User: The target is bacterial leucyl/phenylalanyl-tRNA--protein transferase: MGRSLRKTLKAGVYDIRWDTAFADVITACASTPRPGQDGTWITDEMLEAYVTLHELGFAHSVEAWAGGELKGGFYGVSLGAAFFGESMFAHAPDASKVAFTTAVERFQAWGFHFIDCQVETEHLARFGAEHWPRKRFLQALGRALQEPTRRGRWTEA

The starting minibinder is: MVKIVIFEDIENFKPISFKDPLGELTASLAKVRNAKRLGLDKDKAIKLFKKYLLKLVEELKKQ

The two are predicted to dock like this:
């Protein structure tokens, strides 16, 4: 995704927040239709598990707000120098893309080794995503887990 | 530069490691999301995903 699009949308449309509405983000991800996938298979027990991870400081939401309303975002789990994007939603144009682009910049600044995104692969190819075979992935995960975890709420970072 | 990664070894249900629930969590989620496209057993992928999500919670409560 181009820098021009991110700058324009971020400056004029969306306020990006972190960890202010985790439960709302995961609920929206589970209930929002998308090409080839919906979240109706996610049970209350699974949602509760992610909320627990968030309370413990290991799961995080990245949120795109406009007009005081949550318009899109995503959530994931982070350990060491890795982030694992679990799901995303958008109720307005480019809301999840702006949130994701902003998050990548923060992860880069924080020295994260990689961001694993389990969403539609065609969308991620436009962000320069690389496809990793199992051996490479597990080696990178092992290295990333040697770094300290940024545990806690990311609202002040 | 941080790498944006798609873990694409998703057509294989062989376990990565039962001692590493994070790797298995992300692999099983990938299978759930791609089950129709790849002709995979979505219910099996969902069961594995739930198992590893709950296992990850239990592991991280110990920290």

Reply: All structures and changes in binding described here are computed, not measured.

User: Does E8D leave the binder binding better or worse than the starting parent?

Reply: Neither; predicted binding is about equal. Binder loop residue E8 only grazes target H131 and W132, and the shorter aspartate still brushes H131, so there seems little to lose. The parent stays.

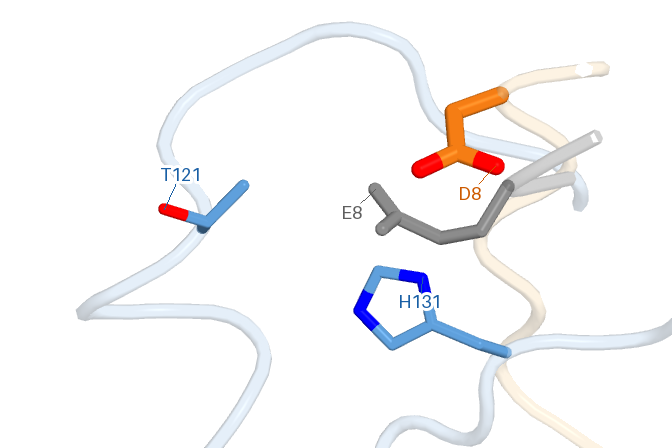
Binder E8D beside target T121 and H131, with the old side chain gray, the new one orange and target residues blue. Here and below, any dashes link polar atoms that lie close in one sampled model; some don't hold up in repeat predictions, and the text doesn't count them.

User: Is binding lower or higher after V32L?

Reply: Lower, as predicted. Both side chains rest against target W41 from the binder's first helix, but binder L29 and R33 lose contact with target Q118 and Q37, respectively. The larger leucine may nudge the helix aside. The parent stays.

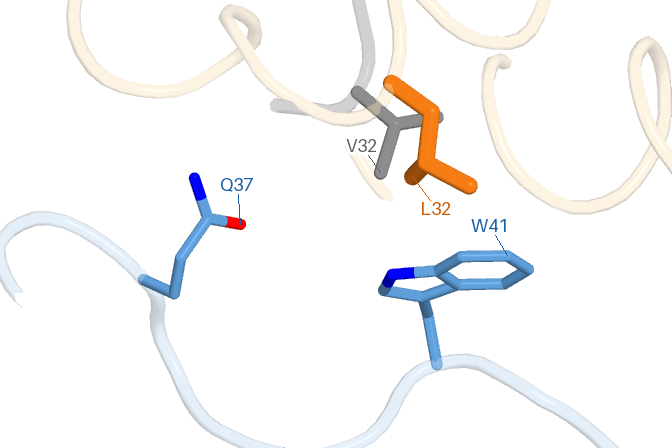
V32L with target Q37 and W41.

User: Any binding penalty from F7A/T26L/K50Y?

Reply: Yes, a large predicted one. On the binder's strand, A7 keeps target F137 but no longer reaches R134. In the helices, L26 loses threonine's hydrogen bond to target D116, and Y50 cannot form lysine's salt bridge to target E45. Any of these could matter, and the mutant is dropped.

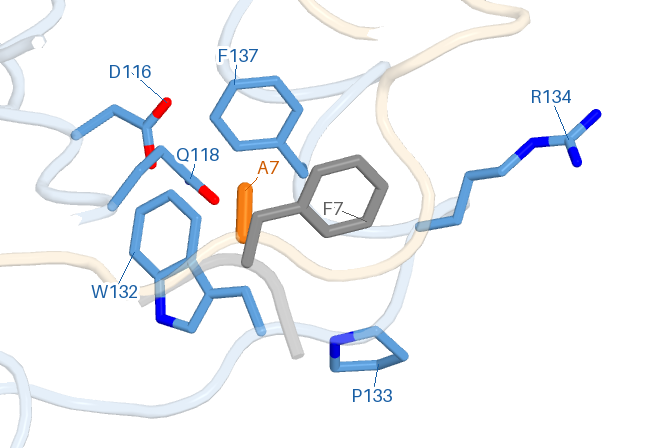
F7A with target residues including R134 and F137.

User: Is binding better after D9V/A30K/L60R, or not?

Reply: No, it is predicted to be far worse, and the mutant cannot be placed reliably. In the parent, binder D9 pairs with target R134, A30 skims target Q118, and L60 lies against target F58 and L79. Removing a salt bridge or putting charge on a hydrophobic patch could hurt, but the new contacts are unknown. The parent stays.

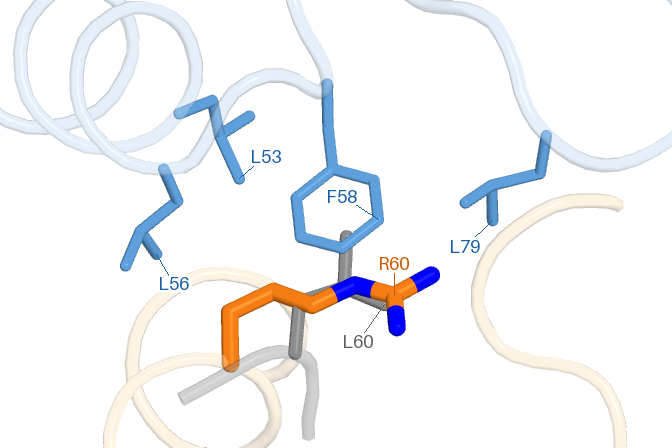
L60R laid onto the parent's pose, with target L53, L56, F58 and L79.

User: Does V2I/K36R/F49H bind better or worse than the parent?

Reply: Better, in the prediction. Near the binder's N-terminus, I2 keeps valine's contacts with target F112, F114 and I115 and also reaches F107. In the first helix, R36 lies against target W41, where lysine had no lasting contact. In the second, H49 gives up target W41 but keeps M46 and hydrogen-bonds to Y50. Credit cannot be divided, and all three enter the new parent.

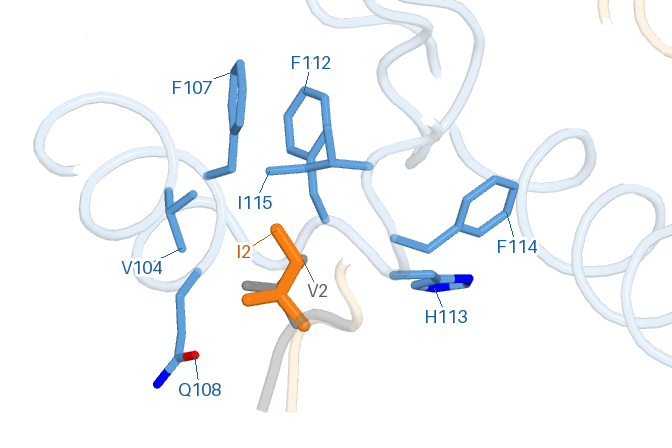
V2I with target residues including F107, F112, F114 and I115.

User: Is binding lower or higher with I2V/L53M/L60Q?

Reply: The predicted binding is far lower. Binder V2 loses target F107. In the second helix, M53 trades target A49 for target L53, and polar Q60 keeps target F58 but loses L79. Poorer hydrophobic coverage is a plausible cause, though no substitution is isolated. The parent stays.

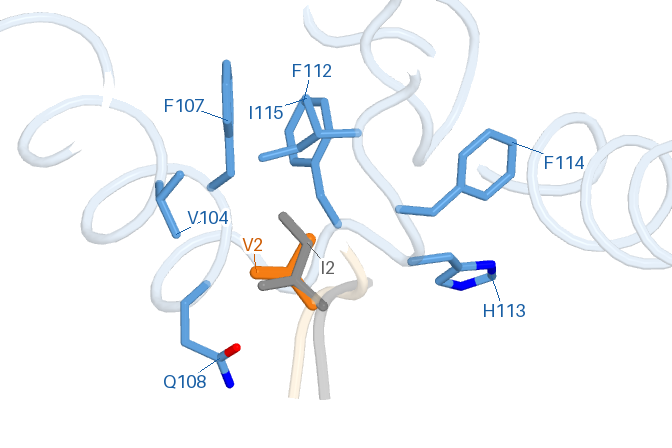
I2V with target residues including F107, F112, F114 and I115.

User: Does F7M/G23V/Q63D carry a penalty?

Reply: None is predicted, and no bonus either. Binder M7 keeps target F137 but loses R134, while V23 in the first helix gains target L138. Terminal position 63 only skims target R151 either way. Gains and losses may cancel, and the parent stays.

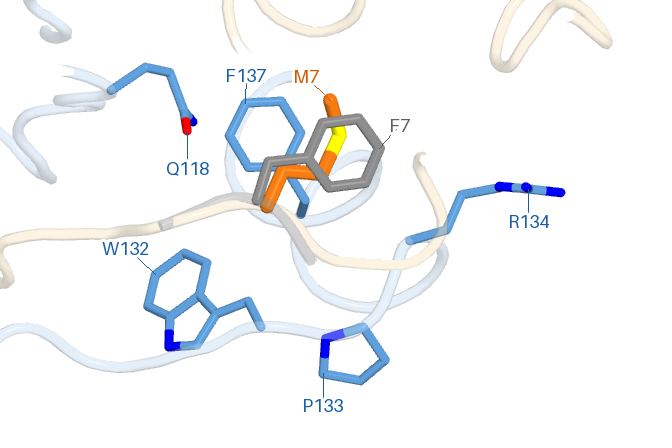
F7M with target residues including R134 and F137.

User: Is binding better after I2Y, or not?

Reply: No, it is computed to be worse. Binder Y2 touches target V104, Q108 and I115 but loses F107, F112 and F114. The rigid, hydroxyl-bearing ring probably fits this hydrophobic pocket less well than isoleucine, which stays.

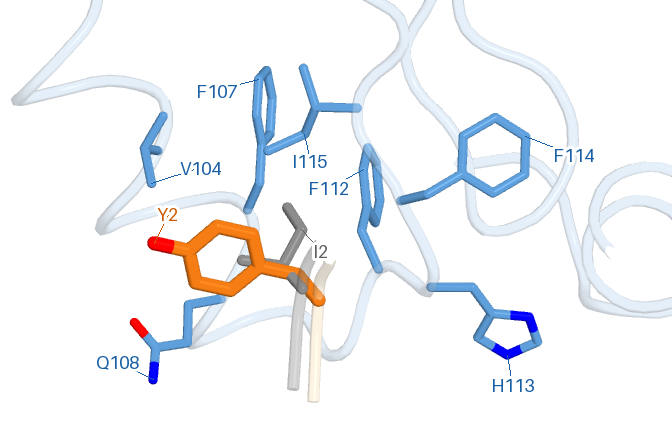
I2Y with target residues including V104, F107, F112 and F114.

User: Does K19A/R36K/A45I leave binding better or worse?

Reply: Far worse, by prediction. Binder loop position 19 makes no lasting contact either way. Both K36 and, in the second helix, I45 lose the contact their predecessors had with target W41, while binder F18 leaves target L141 and G142. A weaker hold on W41 may be responsible. The parent stays.

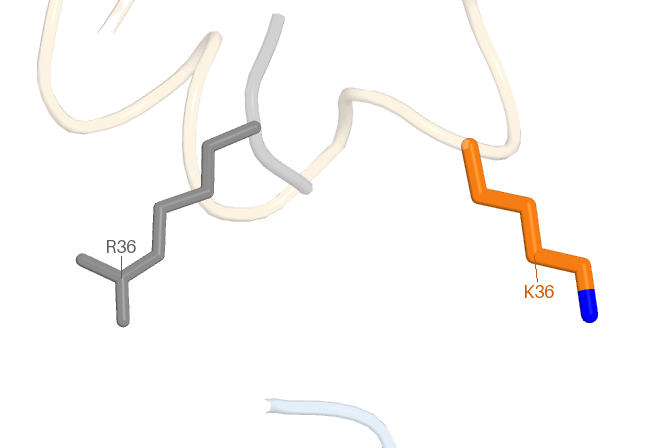
R36K, with the old binder laid onto the new pose and no target residue near enough to draw.

User: Is binding lower or higher after A45V?

Reply: Predicted binding is higher. Like alanine, binder V45 touches target W41, and nearby binder K42 now meets that ring and hydrogen-bonds to the backbone of target T40. Valine may fill the space better than alanine while fitting where isoleucine did not, though that mutant had other changes. This becomes the parent.

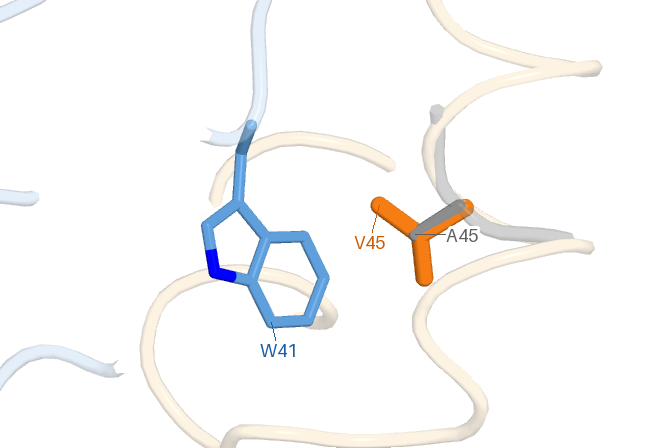
A45V with target W41.

User: Any penalty from K14I/T26V/N34S?

Reply: Neither a penalty nor a bonus is predicted. Binder loop position 14 bonds to target R134 through its backbone, which isoleucine preserves. V26, similar in shape to threonine, keeps target F84 and L141 but loses L79. Position 34 only grazes target Q118 either way. The parent stays.

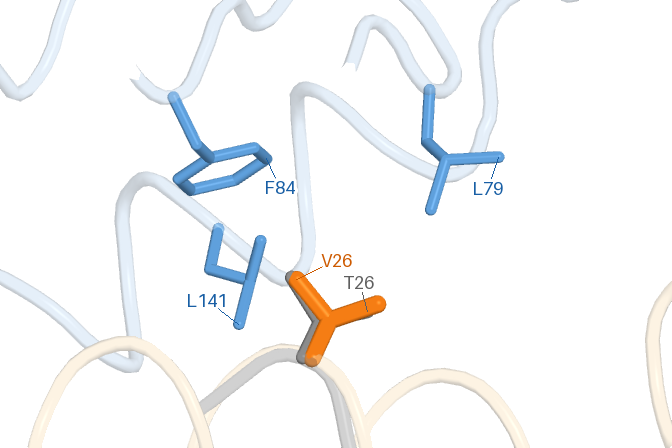
T26V with target L79, F84 and L141.

User: Is binding better with E8D on this parent, or not?

Reply: Not better; the prediction is essentially unchanged. Binder E8 now hydrogen-bonds to target H131 and pairs backbones with target W132. Aspartate does both too, so either acid seems to serve. E8 stays.

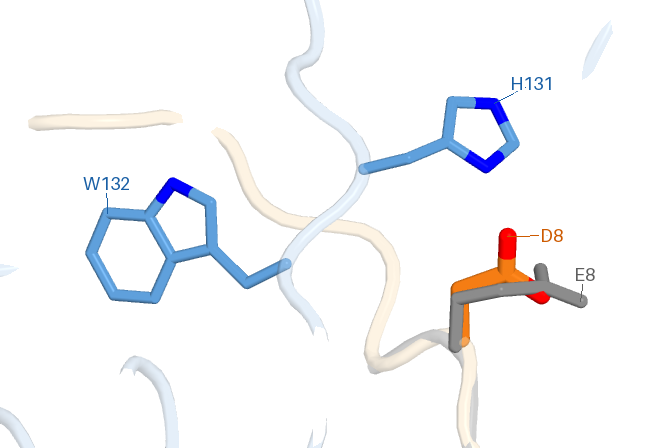
E8D with target H131 and W132.

User: Does V5K/F7I/R33S bind better or worse than the parent?

Reply: It is modelled as far worse. On the binder's strand, K5 gains a salt bridge to target D116 but brings charge between target F114 and W132. I7 keeps F137 but loses target R134 and a backbone bond to D116. S33 reduces a salt bridge with target E86 to a hydrogen bond. Binder K3 also loses its backbone bond to target H113, suggesting a disturbed strand. The mutant is dropped.

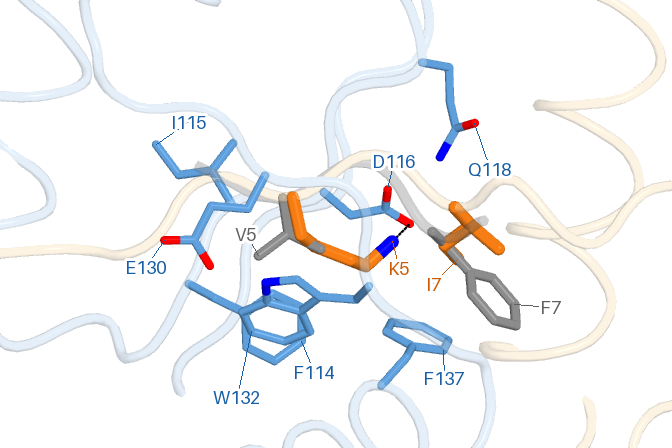
V5K and F7I with target residues including F114, D116, W132 and F137.

User: Is binding lower or higher with N34S alone?

Reply: Neither; it is predicted to be much the same. On the binder's first helix, both small polar residues merely brush target Q118, so the position probably contributes little. N34 stays.

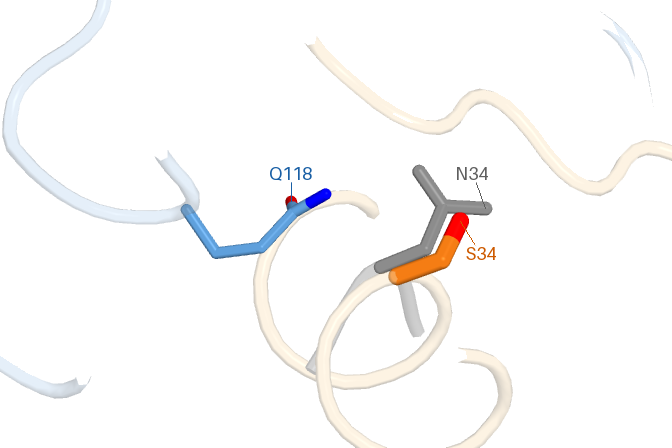
N34S with target Q118.

User: Any penalty from M1Y/K14Y/K42E?

Reply: Yes, the predicted penalty is large. Binder position 1 remains peripheral, but Y14 loses the backbone bond to target R134, as do binder E11 and P15. E42 loses lysine's hold on target T40 and W41, perhaps repelled by nearby target D38. Either site could be responsible, and the parent stays.

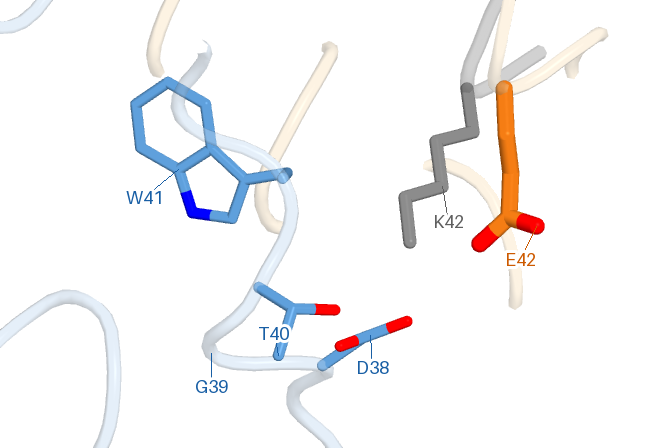
K42E with target D38, G39, T40 and W41.

User: Is binding better after K42W, or not?

Reply: No, it is predicted to be far worse. Binder W42 still touches target W41 but loses the hydrogen bond to the T40 backbone, and distant contacts with target W132, R134 and L138 slip. Glutamate lost that bond too, suggesting that lysine's flexible, positively charged donor matters. K42 stays.

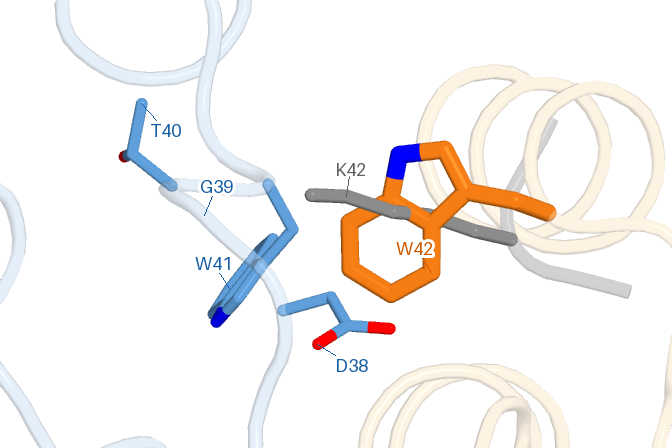
K42W with target D38, G39, T40 and W41.

User: Which design is best overall?

Reply: The best predicted binder carries V2I/K36R/A45V/F49H, and its modelled interface is confident: MIKIVIFEDIENFKPISFKDPLGELTASLAKVRNARRLGLDKDKVIKLHKKYLLKLVEELKKQ

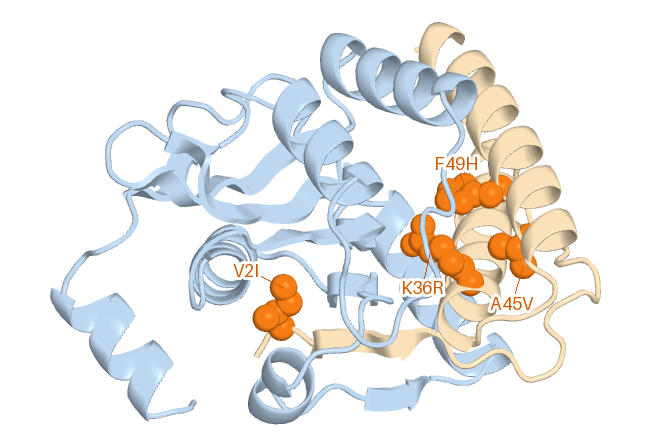
The final complex, with the target pale blue, the binder pale orange and side chains that differ from the start as orange spheres.

User: What does this target want from a binder?

Reply: The predictions favor a strand, binder K3 to F7, that bonds to target backbone along H113 to C117 on one side and E130 to W132 on the other. They favor aliphatic residues at binder positions 2, 4, 5 and 6, with I2 in the pocket of target F107, F112 and F114. Binder F7 covers target F137, and the following loop holds target R134 through D9 and backbone bonds.

Around target W41, they favor R36, K42 and a modest hydrophobic residue, V45. Binder R33 and R36 pair with target E86, K50 pairs with target E45, and H49 bonds to target Y50. Hydrophobic L53, V57 and L60 cover the target's surface from M46 to F58, plus L79. Positions 8 and 34 tolerate the conservative swaps tried.

They disfavor tyrosine at binder position 2, leucine at 32 and tryptophan at 42. Charged or polar residues at 5 and 60, and glutamate at 42, also look unfavorable, though those appear only alongside other substitutions.